Biochemist: Which surface of the target does this binder cover? The target is a thioredoxin family protein from Nevskia, and the binder is a 77-residue minibinder.

Target sequence: MSETLNETFNEVIPEVDTAELKAMIADHRMPLLVEYMADHCVWCQRLEPVLAATMDKFSTRVQLVKIDVELHPDAKPTDTPRSIPTIALYRNGRLIMTKSGMMQPQQLESFLKHWLDPANEGLN

Starting binder: GEKELVKELILLNLEIIKDNKGLFKSKEEMKKVLFHQVSIEMKIELRIKSLEEAKEYVIKKGYKEEMEELFEELMNQ

The predicted pose of the binder on its target:
């Protein structure tokens, strides 16, 4: 049976569809971190706990969602690496930076600290 | 083209496997994960309907043989 959890540092990353993703990108109230993933992707399964745990430090500054690129093949931006997982940071409706592959917690923290800074323009 | 993309995908996944060797019980398991992961990535890129069809495509094009060849070159012999 399901149990009610008080609070976990390992909450499930919300999964969105293409329409929800577009709406969240267009919502300029908070930066958006998107994981482009697939359900059976081995590296995605290993990265997601790292993403969830890191959000304990960043949840007031950035939202995290994931989207399944098998179900939504055109969701991933065309100028990003083709591999999965890929994380992408959006600010004010614009793609700022991506990173693909496995990440350790420190790498993800450094990525977020750097690219959440408005002075850093990211991808042209 | 597709051959360059496939090689890039193979090399990226081999690097991840090499950096995470402790997660695997054998070289056979490593090869299965390599084949599986590259097949998923090719499925997405080529819009193939199912993973099983993507695996068949990867085999038919000789990419699984290329994976095994690069595995032996880079994961040590």
């Amino acid at each position: 049976m399901s149990e009610t959890l008080n609070e976990t540092f390992n909450e499930v990353i919300p999964e969105v569809d293409t329409a929800e993703l577009k709406a969240m990108i267009a919502d300029h109230r908070m930066p958006l971190l998107v994981e482009y993933m697939a359900d059976h992707c081995v590296w995605c399964q290993r990265l997601e706990p790292v993403l969830a745990a890191t959000m304990d430090k960043f949840s007031t500054r950035v939202q995290l969602v994931k989207i399944d690129v098998e179900l939504h093949p055109d969701a991933k931006p065309t100028d990003t690496p083709r591999s999965i997982p890929t994380i992408a940071l959006y600010r004010n409706g614009r793609l700022i930076m991506t990173k693909s592959g496995m990440m350790q917690p420190q790498q993800l923290e450094s990525f977020l600290k750097h690219w959440l800074d408005p002075a850093n323009e990211g991808l042209n | 083209g597709e051959k360059e993309l496939v090689k890039e995908l193979i090399l990226l996944n081999l690097e991840i496997i090499k950096d995470n060797k402790g997660l695997f019980k054998s070289k056979e398991e490593m090869k299965k994960v390599l084949f599986h992961q590259v097949s998923i990535e090719m499925k997405i890129e080529l819009r193939i309907k199912s993973l099983e069809e993507a695996k068949e495509y990867v085999i038919k094009k000789g990419y699984k043989e290329e994976m095994e060849e690069l595995f032996e070159e880079l994961m040590n012999q």

Structural biologist: Two binder helices lie across the target's helical V42, W43 and R46 and the neighbouring loops, which carry H40, E70 and the stretch from R82 to I84. All structures and outcomes here come from computation, with no experimental test behind them.

Biochemist: Call the best binder so far the template, and apply each set of mutations to it. What does N13K+F24W do?

Structural biologist: It is predicted to be severely damaging. Binder N13, in helix 1, hydrogen-bonds to target W43, which the binder's loop residue F24 just grazes. Two larger side chains might crowd that tryptophan, but the mutant cannot be placed reliably, so this is conjecture.

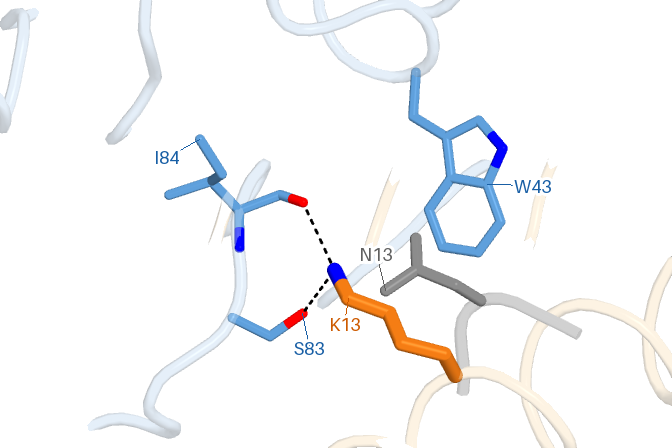
Binder mutation N13K beside target W43, S83 and I84, with the old side chain gray, the new one orange and target residues blue. Here and below, any dashes link polar atoms that lie close in one sampled model; a bond that most other predictions lack is treated as absent in the text.

Biochemist: And H36F+I40R, in helix 2?

Structural biologist: That pair is predicted to be very harmful. Binder H36 hydrogen-bonds to the backbone of target H40, and binder I40 rests against the same residue. Phenylalanine cannot make that bond, and arginine brings charge to a packing site. Either could matter, though no dependable arrangement emerges.

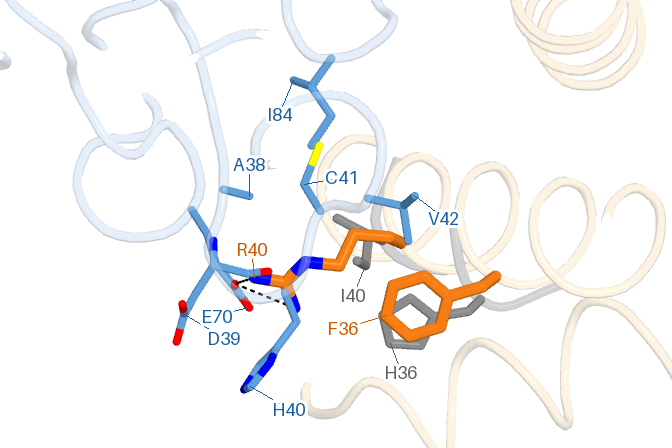
Binder mutations I40R and H36F near target H40, C41, V42 and E70.

Biochemist: What about changing charges with E41R+K43E+E45Q?

Structural biologist: Heavy damage is predicted, and the binder's position becomes uncertain. In the template, E41 hydrogen-bonds to the backbone of target I84, while binder K43 and E45 form salt bridges with target E70 and R82, respectively. Reversing two charges and removing another probably spoils this complementarity.

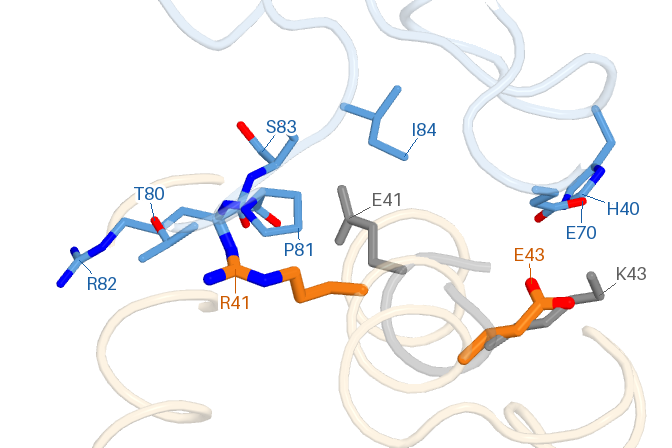
Binder mutations E41R and K43E with target E70, R82, S83 and I84.

Biochemist: How does K21E+I40L fare?

Structural biologist: It is predicted to be advantageous and becomes the template. Binder position 40 trades contact with target H40 for C41 and I84, suggesting that leucine's shape suits this spot. Binder F24 settles against target W43, and binder Q37 gains contact with target V42 while losing its hydrogen bond to the target's I84 backbone. Position 21 has no consistent contact either way, but its contribution cannot be separated.

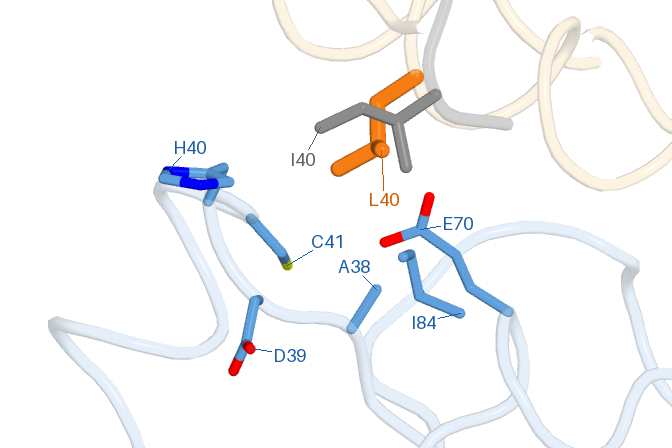
Binder mutation I40L among target H40, C41, E70 and I84.

Biochemist: What happens with L23K+R47G?

Structural biologist: This design is predicted to be harmful. Binder L23 lies against target R46, whereas lysine only brushes target R46 and Q104, perhaps because like charges repel. Glycine also gives up the contact between binder R47 and target P73.

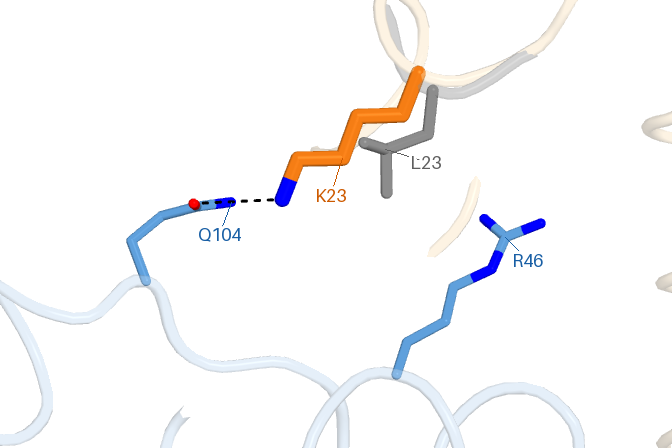
Binder mutation L23K near target R46 and Q104.

Biochemist: And F24E+E45D?

Structural biologist: The prediction is severe damage, with no trustworthy placement of the binder. F24E removes a ring that sits against target W43. E45D keeps the charge, but the shorter side chain may struggle to reach its salt-bridge partner, target R82.

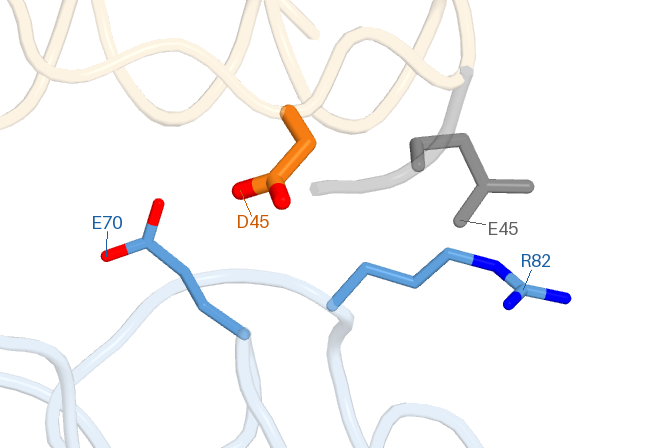
Binder mutation E45D, laid onto the template's pose, with target E70 and R82.

Biochemist: What does I17V+N20I do to helix 1?

Structural biologist: It is predicted to be damaging. Valine still touches target W43, and binder position 20, formerly skimming target M102 and Q104, now meets that tryptophan too. However, binder L23 loses contact with target R46. Adding a hydrophobic neighbour for the tryptophan apparently does not offset the other changes.

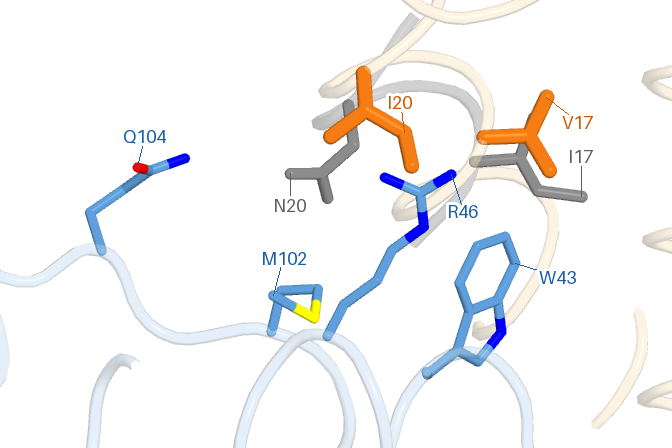
Binder mutations N20I and I17V around target W43, R46, M102 and Q104.

Biochemist: How about I17M+K43R?

Structural biologist: Together they are predicted to be harmful, although methionine keeps the contact with target W43 and arginine keeps the salt bridge to target E70. Target R82 switches its salt bridge from binder E45 to E8, and binder V33 leaves target W43. Those shifts may be costly, but binder Q37 regains its bond to target I84, so the contacts give no clear explanation.

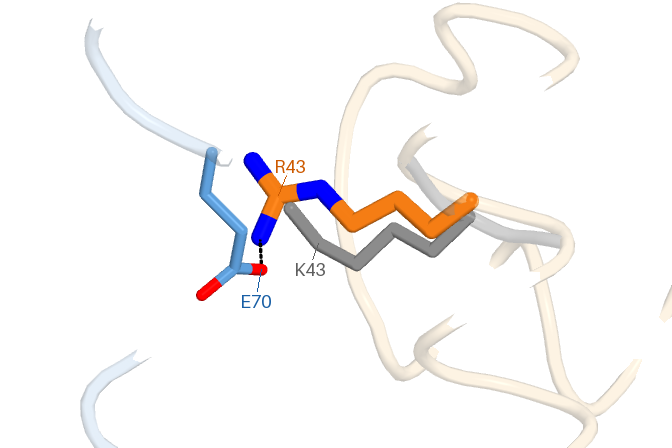
Binder mutation K43R beside target E70.

Biochemist: What comes of I16N+L23E+V33F?

Structural biologist: The combination is predicted to be damaging. Binder N16 retains isoleucine's contacts with target W43 and G101 and adds a hydrogen bond to the target's M102 backbone. Binder position 23 leaves target R46 to bond with target Q104. Binder F33 touches target V42 and W43 as valine does, but binder Q37 loses its packing against target C41 and V42. The bulkier ring may disturb that glutamine, though no mutation is isolated.

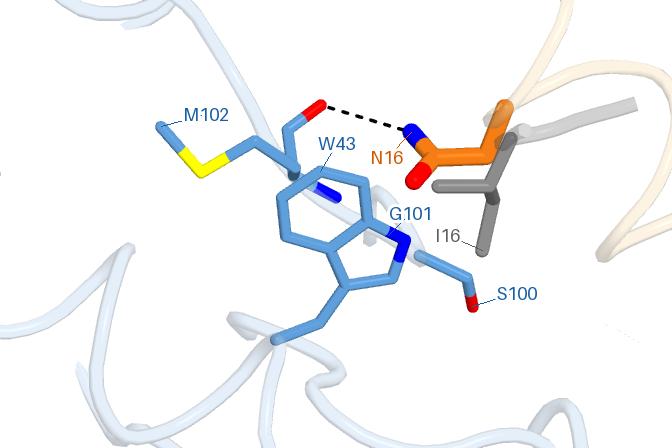
Binder mutation I16N with target W43, S100, G101 and M102.

Biochemist: And I16N+G22D?

Structural biologist: This pairing is predicted to be helpful, and both mutations join the template. Binder N16 again bonds to the backbone of target M102 while touching target W43 and G101, and binder Q37 recovers its bond to target I84. An amide can satisfy a backbone polar group as isoleucine cannot, which plausibly helps. Position 22 makes no lasting contact before or after, though it could act indirectly.

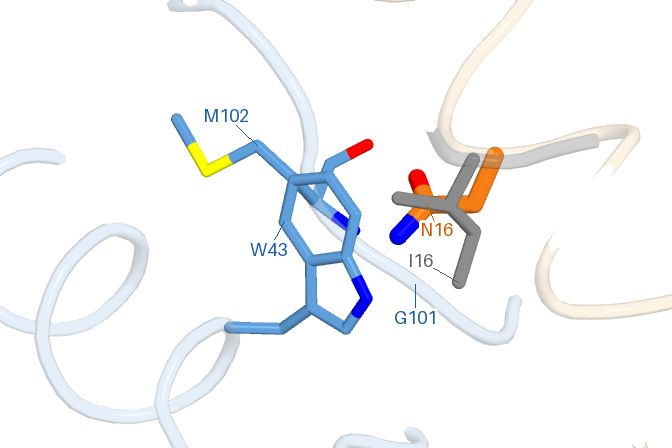
Binder mutation I16N next to target W43, G101 and M102.

Biochemist: What is the outcome of N13M+D22T+Q37M?

Structural biologist: It is predicted to be highly damaging, leaving no convincing bound arrangement. Binder N13 bonds to target W43, and binder Q37 to the backbone of target V42 and I84. Methionine lacks their amide groups, so lost hydrogen bonds are a likely cause. Binder D22 has no regular contact to lose.

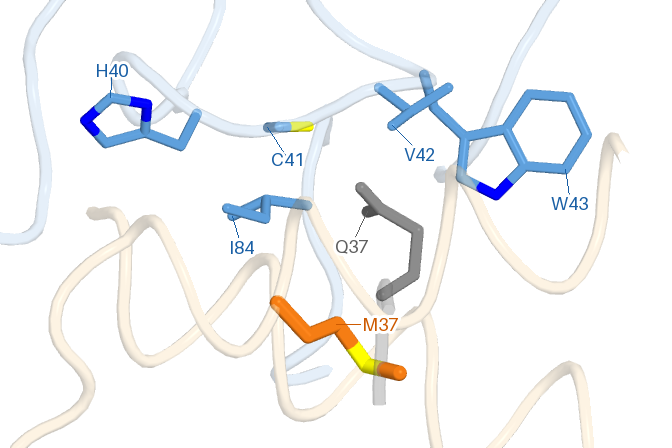
Binder mutation Q37M, laid onto the template's pose, among target C41, V42, W43 and I84.

Biochemist: Where does L12Y+N20L+I44L lead?

Structural biologist: It is predicted to be harmful, despite added contacts. Binder positions 12 and 20 go from glancing touches to fuller packing, Y12 against target S83 and S100, and L20 against target W43, M102 and Q104. Binder L44 keeps target V69 and E70 and adds I84. These contacts do not explain the decline.

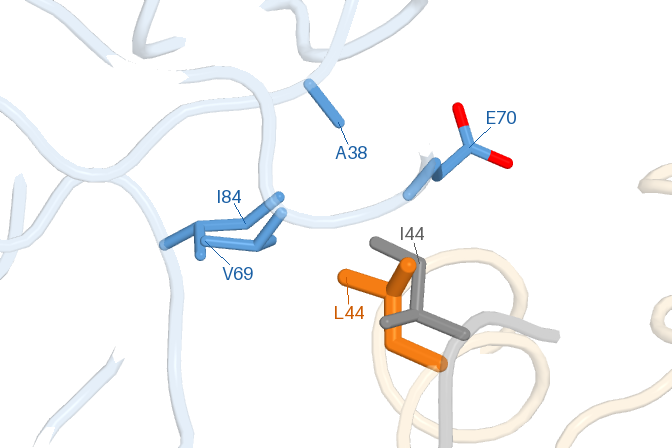
Binder mutation I44L near target A38, V69, E70 and I84.

Biochemist: What about N16Y+Q37M?

Structural biologist: Great harm is predicted. Both new side chains still lie against target W43, but binder position 16 loses its bond to the target's M102 backbone, and position 37 its bonds to the target's V42 and I84 backbone. Packing alone seems a poor substitute for these amides.

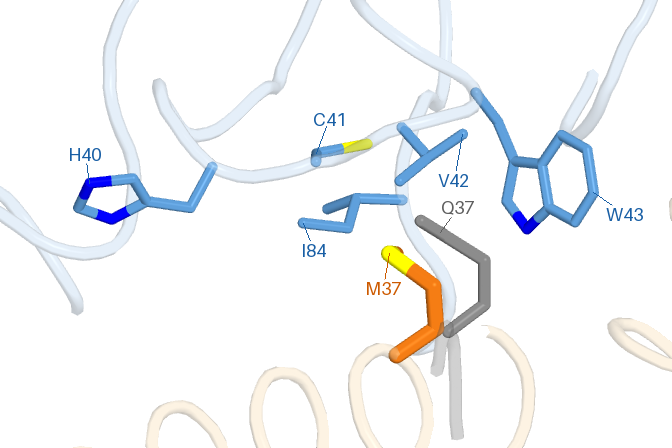
Binder mutation Q37M with target H40, C41, V42, W43 and I84.

Biochemist: How does L12A+L23E+E66L compare?

Structural biologist: It is predicted to be advantageous, so all three are carried forward. Binder L23 only grazes target R46 in the template, whereas E23 forms a salt bridge with it. Binder R47 also gains a bridge to target D74, although binder Q37 loses its bond to target I84. Binder position 12 still just skims target S83, and position 66 stays off the interface. Charge pairing may explain the gain, but L23E makes no such bridge in the I16N+L23E+V33F design, so context appears to matter.

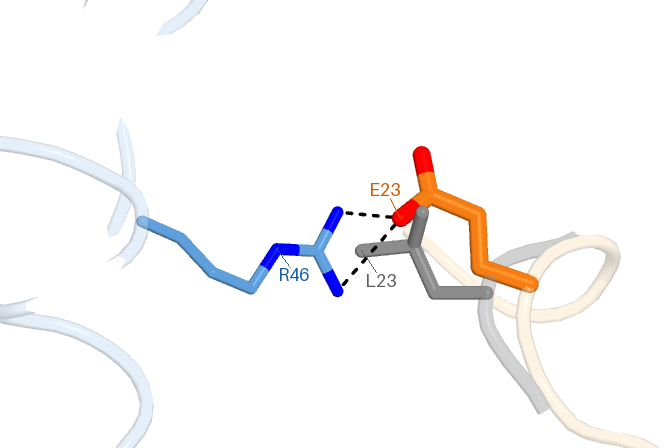
Binder mutation L23E beside target R46, with the old binder laid onto the new pose.

Biochemist: And E23K+L40P?

Structural biologist: That is predicted to be severely harmful. The bridge to target R46 disappears, as does binder L40's packing against target C41 and E70. The binder shifts, and its L9 and H36 lose contacts too. Lysine probably repels the arginine, while proline may distort helix 2.

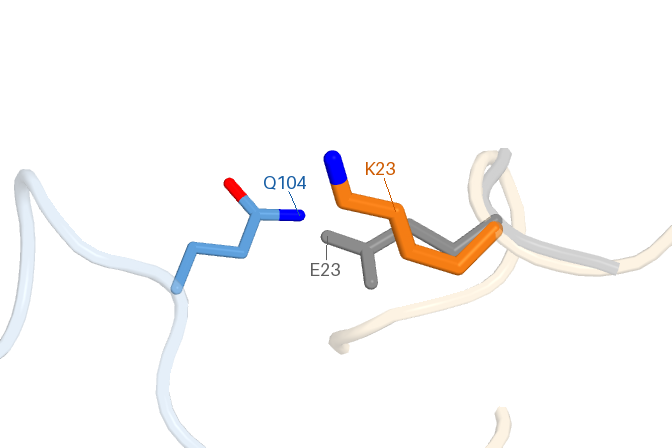
Binder mutation E23K and target Q104, with the old binder laid onto the new pose.

Biochemist: What follows from L9M+E45F?

Structural biologist: The design is predicted to be very damaging. Phenylalanine still lies against target R82 but cannot replace glutamate's salt bridge, and methionine keeps target R82 while losing S83. The missing charge is a reasonable suspect, though not the only one.

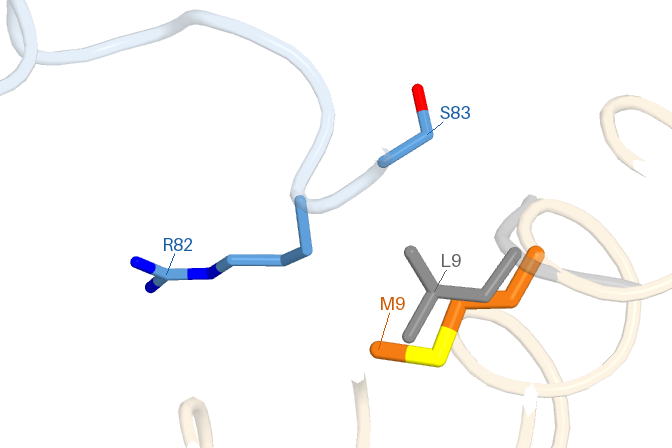
Binder mutation L9M beside target R82 and S83.

Biochemist: How about L5W+E41H?

Structural biologist: These are predicted to be strongly harmful, even though both positions keep their partners. Binder W5 touches target R82, and binder H41 meets target S83 and I84, preserving the backbone bond. Elsewhere, binder L9, L40 and R47 lose interactions with target R82, E70 and D74, respectively. Larger rings or the lost negative charge may unsettle the fit.

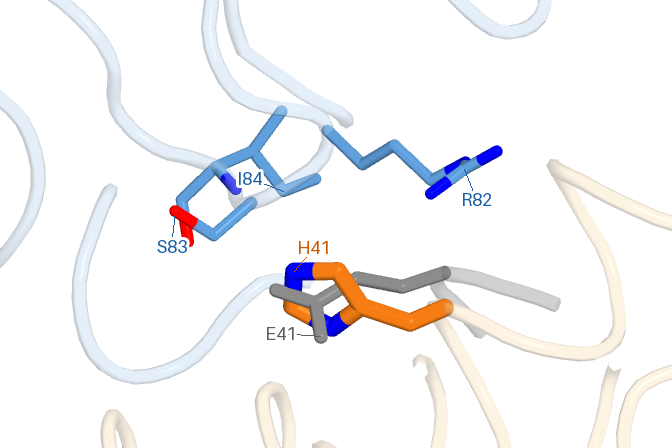
Binder mutation E41H with target R82, S83 and I84.

Biochemist: What does I44R+R47F do?

Structural biologist: It is predicted to be extremely damaging. Binder I44 sits against target V69 and E70, while binder R47 touches target P73 and pairs with target D74. Exchanging hydrophobic and charged character probably mismatches both sites, but the mutant's placement is too uncertain to describe new contacts.

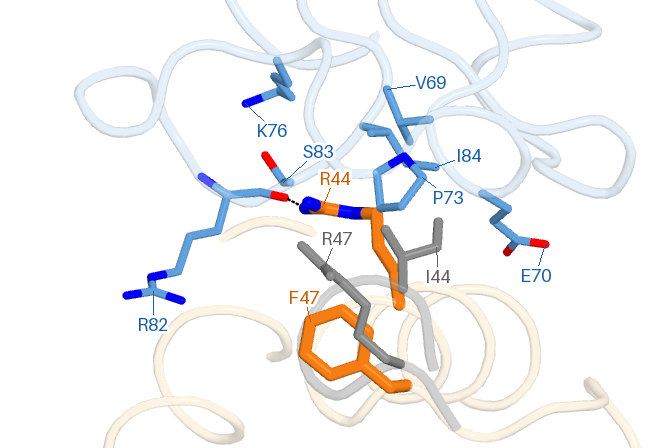
Binder mutations I44R and R47F near target V69, E70, P73 and R82.

Biochemist: Which design is best overall?

Structural biologist: The template carrying L12A+I16N+K21E+G22D+L23E+I40L+E66L. It is predicted to be far better than the start, with a confidently modelled interface.

Its sequence: GEKELVKELILANLENIKDNEDEFKSKEEMKKVLFHQVSLEMKIELRIKSLEEAKEYVIKKGYKELMEELFEELMNQ

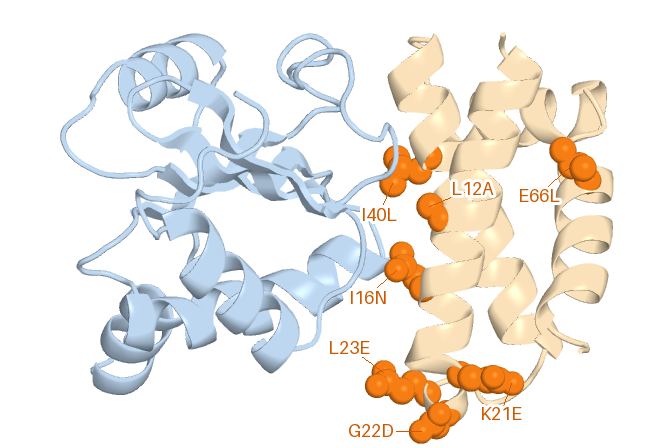
The whole final complex, with the target pale blue, the binder pale orange and side chains that differ from the start as orange spheres.

Biochemist: So what does this target want from a binder?

Structural biologist: The predictions favor hydrophobic side chains at binder I17, F24 and V33 around target W43, with binder N13 hydrogen-bonding to it. They also favor polar groups that reach the target's backbone: binder N16, H36, Q37 and E41, bonding to target M102, H40, V42 and I84, respectively. Binder L5, L9, L40 and I44 supply aliphatic packing. Charges are matched, with acidic binder E23 and E45 facing target R46 and R82, and basic binder K43 and R47 facing target E70 and D74.

Because the mutations come in groups, these individual preferences are inferences. The predictions disfavor designs that reverse the paired charges, replace the hydrogen-bonding amides with hydrophobic groups, put proline in helix 2 or simply add bulk at the interface.